# A nanobody against a Bacillaceae helix-turn-helix protein

The target was an HTH cro/C1-type domain-containing protein from Bacillaceae.

Target sequence: MSSKLTEFGRMTRKLRVEHDEYLKDMAGHLGVTPAYLSAVERGQRNAPYEWVGLLQIAYGLTHDVAERLKQALAESRAYAKLDISHLSAGDRRFMELIAERLQSFDEEER

Starting nanobody, numbered sequentially along the chain: QVQLQESGGGLVQPGGSLRLSCAASGSIGGVNLMGWYRQTPGNQRELVATISSSGRTLYADSLKGRFTISRENAENTVYLQMNSLKPEDTAIYYCKYSFLDPSDDLLHYWGQGTQVTVSS

Here is the predicted structure of the unmutated complex.
């Protein structure tokens, strides 16, 4: 289980701090539990792109910020899918590089 | 499974009013979000309004003050009261429900859409 925030999660936490809101308040805007929102922020659950529009209205986001948030959500999904990627012949070496990276994370986590 | 049924669309003159409704059949979770989106040809669906299971509402800025969302929890029904309608409000209106199932997976369902046409 990853303890790190995705870029999406870093942005949503920043929004809560800037607006004096708690996790439960943002989860309320999205119609989910605080636990579910926390899981999305950590890349453990996916969320629909419609969340960007909900957050844009709830927190008064500019178009540029909303686009960055949309991109961050898309990158969160890509990271989750890369954990299960299927390989072509050339991708076996890429998988070994990913496995080496994962081993260094495990050593750091203890 | 959840099925959504919209009603209340139609043809109306500028300045008129319509009330859309959307009822869900089947079981939905206690923490949920009900809402309305609209779509014109060649464009993405845009958010109109949402209302959460706790009653918290959100409205698109361009529609503020003219539209009111409400819900009836006993009937799993969401309503959109649209007043002072303008030709720019002409679109297909879709209801959307989202909720967590017992396995904590986020489910979402879209209605089939109802046409609203505002013309002189």

Every structure and every effect on binding described here was predicted by computation, not measured.

## CDR3 and the far end of CDR2

The starting nanobody served as the first template, the best design so far against which a variant was compared. The opening step, L106→H, replaced a CDR3 leucine that nestled among the target's V32, Y36, P48 and W51. Predicted affinity decreased sharply. The variant could not be placed on the target with confidence, probably because a polar ring suited this hydrophobic cluster poorly.

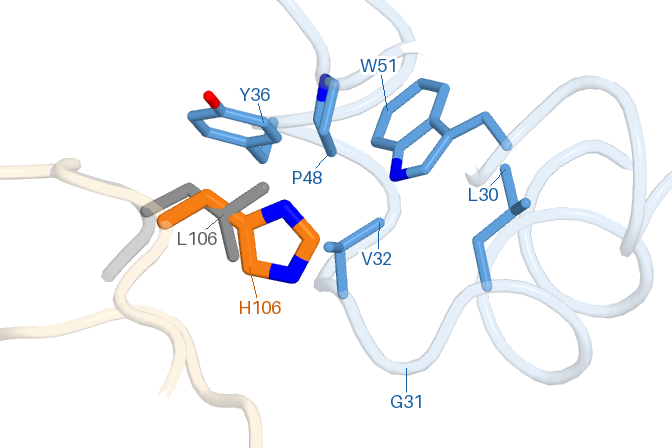
L106→H near target V32, Y36, P48 and W51, with the old side chain in gray, the new one in orange and target residues in blue. In every panel, a dashed line is a polar contact in that particular model; some don't hold up in repeat predictions, and the text doesn't count them.

In CDR2, Y59→W enlarged a tyrosine that only grazed target I57. This variant ranked lower. Tryptophan made the same marginal contact, so the extra bulk apparently brought nothing useful.

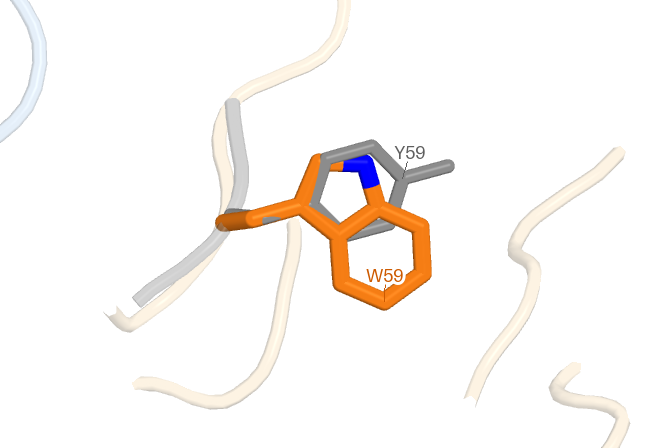
Y59→W, with no target residue near enough to be drawn.

The swap K96→T removed a CDR3 lysine that formed a salt bridge with target E50. A large predicted loss followed, and no reliable binding mode emerged. Short, neutral threonine presumably could neither reach the glutamate nor balance its charge.

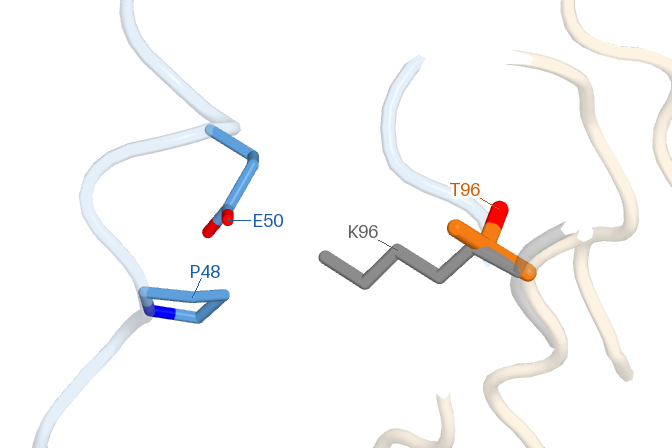
K96→T, overlaid on the earlier pose, beside target P48 and E50.

## The CDR1 and CDR2 face

R56→K exchanged one basic side chain for another at a CDR2 position lying against target G28. Predicted affinity was essentially unchanged, and the template stayed. Lysine kept the G28 contact and formed a salt bridge with target D25, which suggested that either long, positive residue could serve.

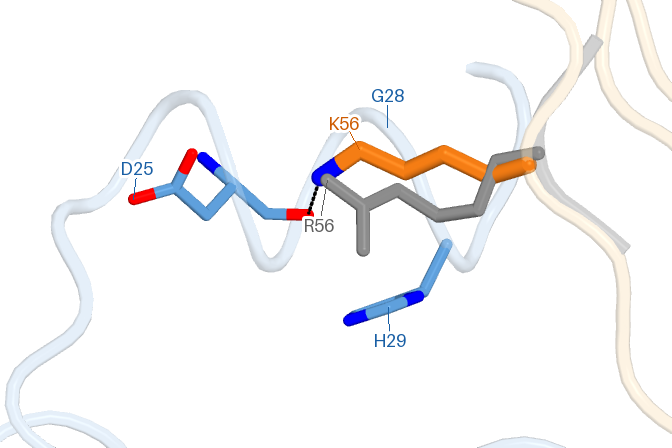
R56→K near target D25, G28 and H29.

Next, N32→K lengthened and charged a CDR1 residue that lightly brushed target G31. The swap was expected to reduce affinity greatly, and the modelled complex became uncertain. So faint a contact did not explain the result, although the asparagine may have helped shape its loop.

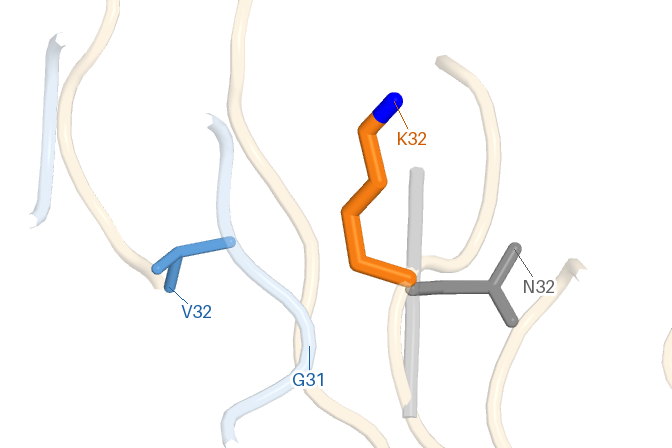
N32→K beside target G31 and V32.

The neighbouring binder leucine, which rested on target G31 and L54, was changed by L33→F. This design ranked far lower and had no dependable pose. A rigid aromatic ring may have fitted badly where the nanobody closely approached the target's backbone.

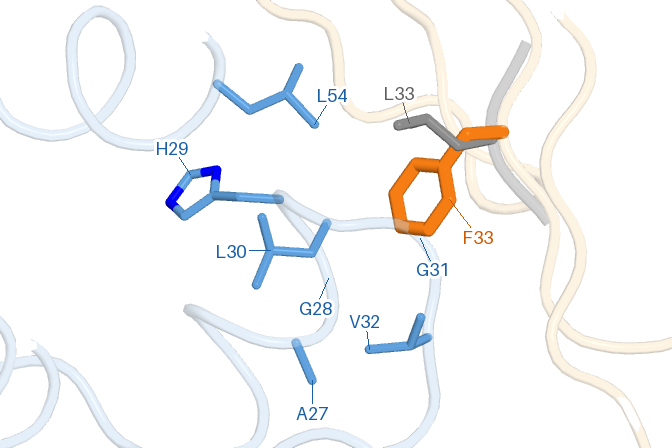
L33→F, overlaid on the earlier pose, facing target residues A27 to V32 and L54.

Y59→L revisited the tyrosine at the fringe of target I57. Predicted affinity increased, and the variant became the template. Leucine touched I57 just as lightly, so the contacts left the gain unexplained. A smaller, non-aromatic side chain may have let the adjacent binder residues settle more comfortably.

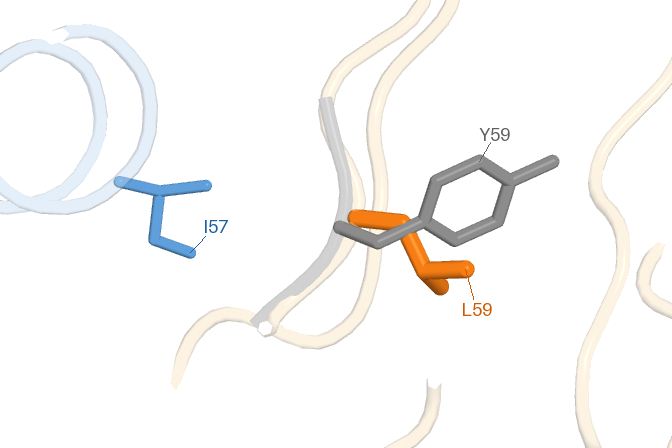
Y59→L near target I57, with the old binder overlaid on the new pose.

## The loops facing target G28 to W51

One step combined N32→L, at the asparagine skimming target G31, with L106→V, at the leucine among target V32, Y36, P48 and W51. Together they gave a large predicted loss and no trustworthy arrangement of the two chains. Valine might have underfilled the cluster, or leucine might have disturbed CDR1, but the effects could not be separated.

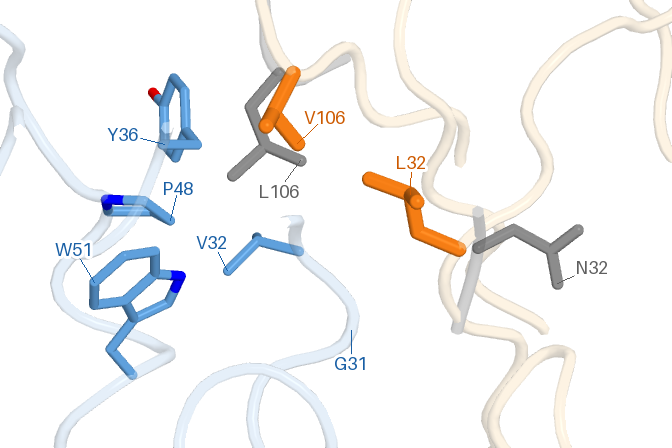
N32→L and L106→V with target G31, V32, Y36, P48 and W51.

L106→A, made alone, trimmed the side chain in that same cluster to a methyl group. Predicted affinity fell steeply, and the placement was again unreliable. Taken with the histidine result, this suggested that the site needed both the bulk and the nonpolar character of leucine.

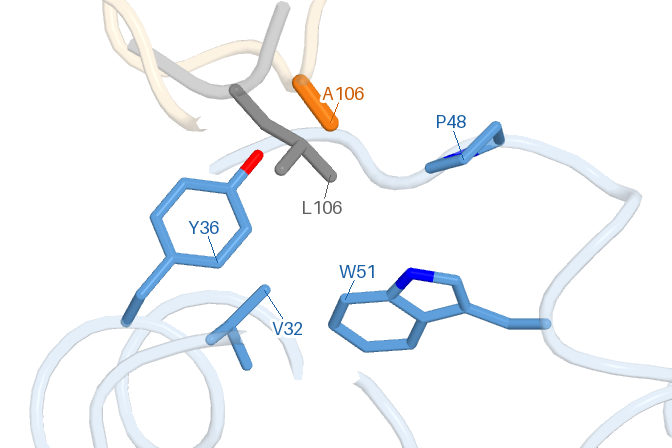
L106→A among target V32, Y36, P48 and W51.

The swap D104→N neutralized a CDR3 aspartate that had a backbone hydrogen bond with target R45. It was expected to enhance affinity and was carried forward alongside L59. The hydrogen bond persisted, and no new contact accounted for the gain. Removing a charge next to the binder's D105 may have eased repulsion within the loop.

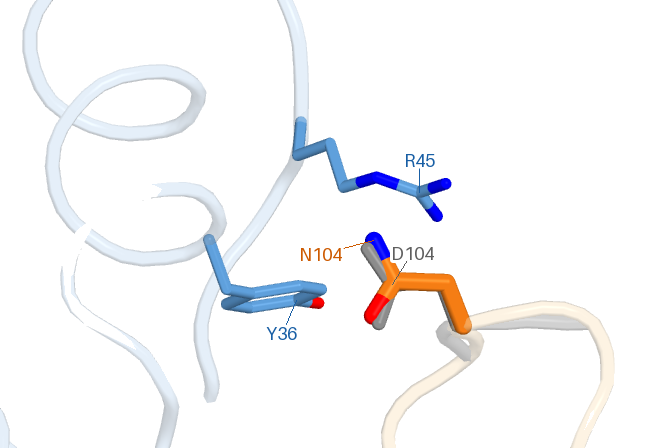
D104→N near target Y36 and R45.

In this template, the binder's R56 lay against target G28 and also formed a salt bridge with target D25. With R56→I, predicted affinity decreased. Isoleucine kept the G28 contact but lost the bridge. Since lysine had been tolerated, positive charge and reach seemed to be what this position supplied.

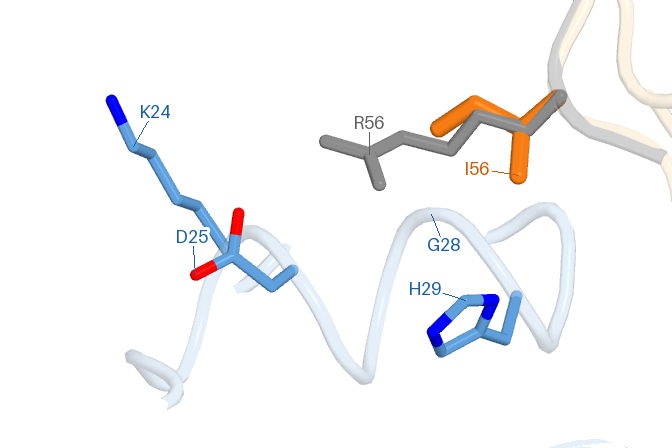
R56→I near target K24, D25, G28 and H29.

S103→K introduced a charge at a CDR3 serine that had only a glancing contact with target R45. The variant ranked about level with the template and was not kept. Lysine was equally peripheral, and its flexible chain could probably turn toward solvent.

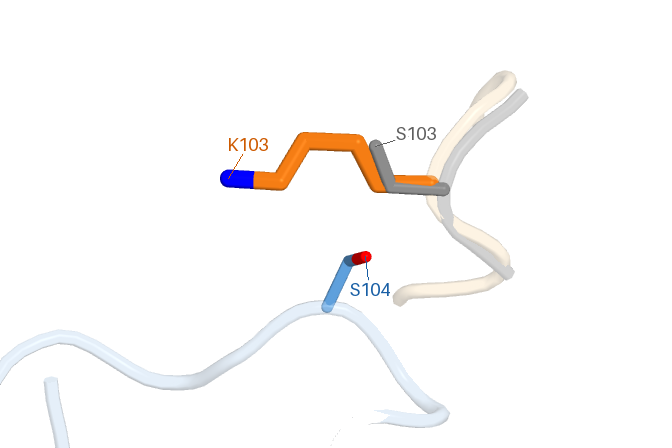
S103→K, with the old binder overlaid on the new pose and target S104 drawn.

## Contacts along the target's helices

S52→D placed an acid in CDR2, where serine just reached target G28. There was no appreciable predicted gain or loss, so serine stayed. Aspartate remained at the margin, while the binder's R56 gave up its G28 contact and gained a hydrogen bond to the backbone of target D25. These adjustments may have cancelled out.

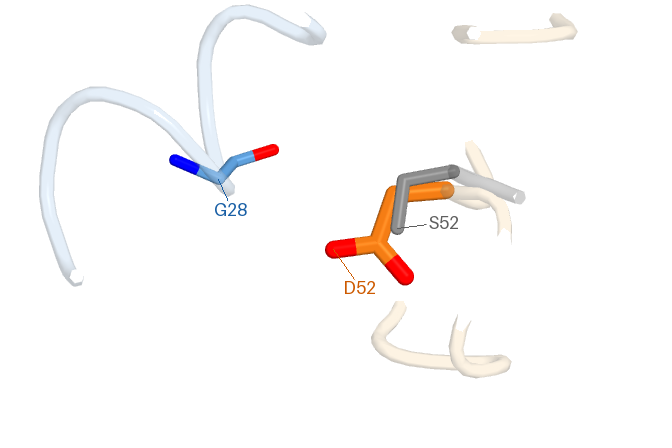
S52→D beside target G28.

L59→F put an aromatic ring in place of the leucine that grazed target I57. The step was expected to reduce affinity substantially. The light I57 contact remained, but the binder's T50 no longer rested against target L54. With leucine outranking tyrosine, tryptophan and phenylalanine, a ring here seemed unfavorable, perhaps because it shifted neighbouring parts of the interface.

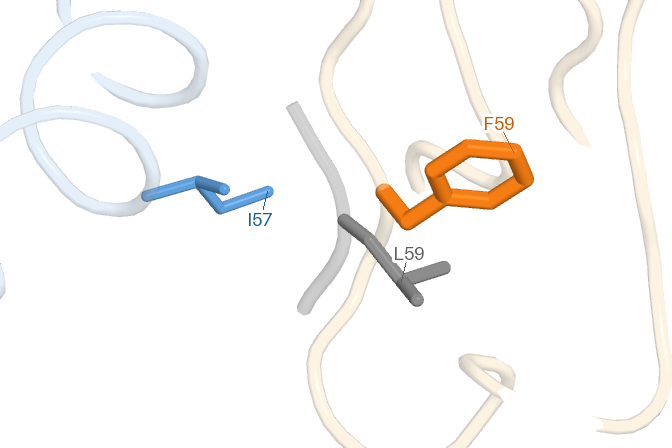
L59→F near target I57.

Another step paired L33→V, shortening the leucine against target G31 and L54, with K96→R, replacing the lysine bridged to target E50. The pair ranked far lower, and its pose could not be established. Both swaps preserved chemical class, which hinted that exact shape mattered at one or both positions, though neither could be blamed individually.

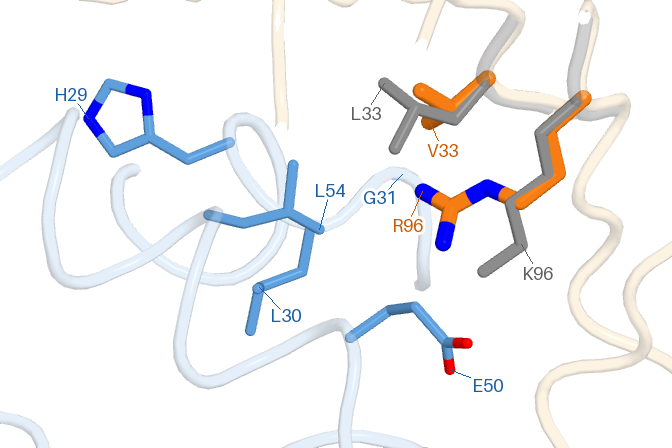
L33→V and K96→R, overlaid on the earlier pose, with target H29, L30, G31, E50 and L54.

In CDR1, V31→S made a polar residue of a valine that leaned on target V32 and T33. The result was a predicted loss. Serine retained only the V32 contact, and the binder's R56 newly touched target H29. The smaller side chain probably covered less of this partly nonpolar surface.

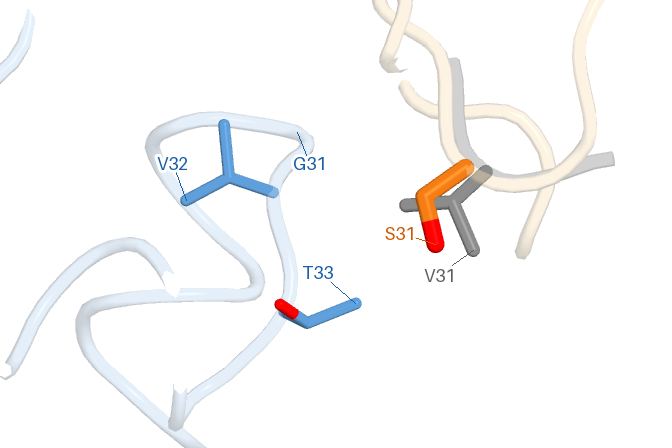
V31→S facing target G31, V32 and T33.

## CDR3 beside target R45

P102→R and N104→G were made together, at a proline with no lasting target contact and the asparagine with a backbone hydrogen bond to target R45. Predicted affinity decreased. Arginine found no regular partner, and glycine kept the hydrogen bond. Losing a proline and adding a glycine could each have loosened the loop, but their shares were unknown.

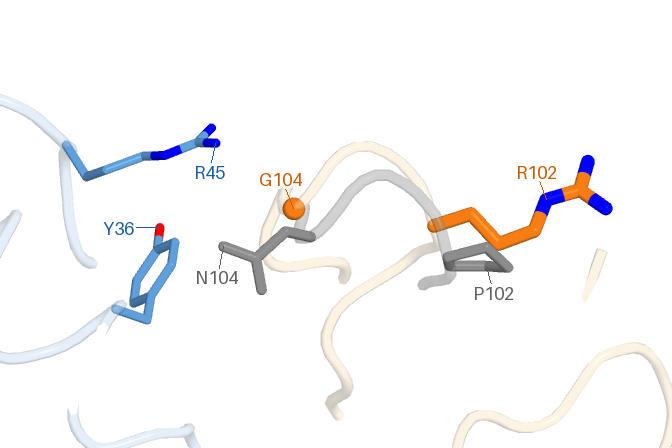
P102→R and N104→G near target Y36 and R45.

D105→N altered the aspartate that formed a salt bridge with target R45, while H108→G removed a histidine lying against target P48. The combination ranked higher and became the template. Asparagine held R45 through a hydrogen bond, and glycine had no persistent target contact. A cheaper burial of the neutral side chain or a more relaxed loop might have explained the gain, but neither swap was tested alone.

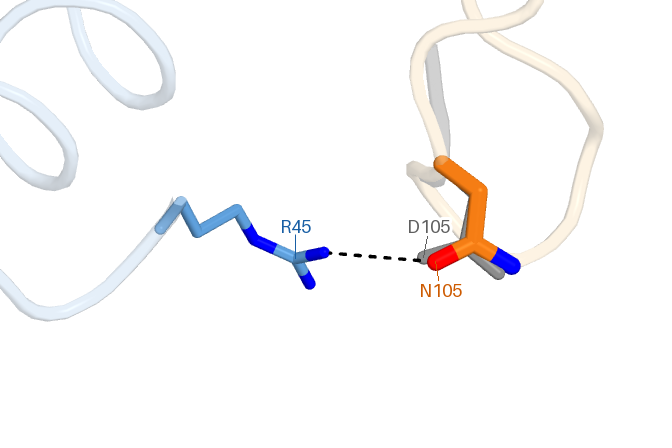
D105→N beside target R45.

## The interface as a whole

The best design carried Y59→L, D104→N, D105→N and H108→G. It ranked far higher than the starting nanobody, and its interface was predicted with confidence.

Final nanobody: QVQLQESGGGLVQPGGSLRLSCAASGSIGGVNLMGWYRQTPGNQRELVATISSSGRTLLADSLKGRFTISRENAENTVYLQMNSLKPEDTAIYYCKYSFLDPSNNLLGYWGQGTQVTVSS

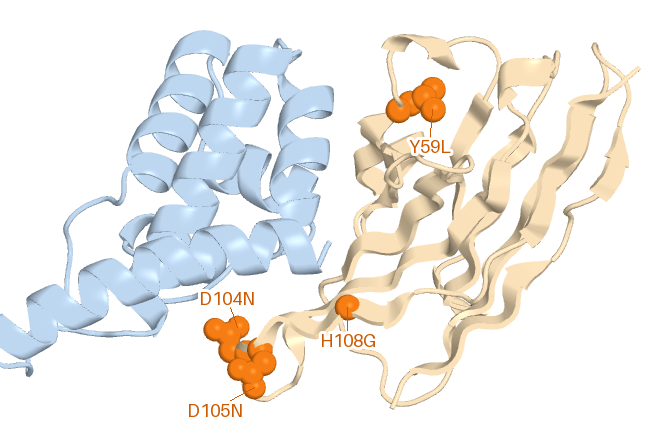
The whole final complex, with the target in pale blue, the binder in pale orange and the side chains that differ from the start as orange spheres.

The predictions favored a binder with leucine at 106 to fill the cluster of target V32, Y36, P48 and W51, leucine at 33 against target G31 and L54, and lysine at 96 to pair with target E50. They also favored keeping N32, nonpolar V31 beside target V32, and arginine or lysine at 56 near target D25. Further modelled support came from untested binder positions: L47, T50 and L58 around target L54, L100 against target Y36, and Y37 and W110 against target E50.

At the edges, the predictions preferred leucine at binder position 59 and asparagine at 104, with neutral N105 facing target R45 when accompanied by G108. Binder positions 52 and 103 each tolerated a charge without benefit. The changes predicted to be worth avoiding were a small or polar residue at 106, phenylalanine at 33, lysine at 32, serine at 31, an aromatic ring at 59, and loss of the positive side chain at 56 or 96.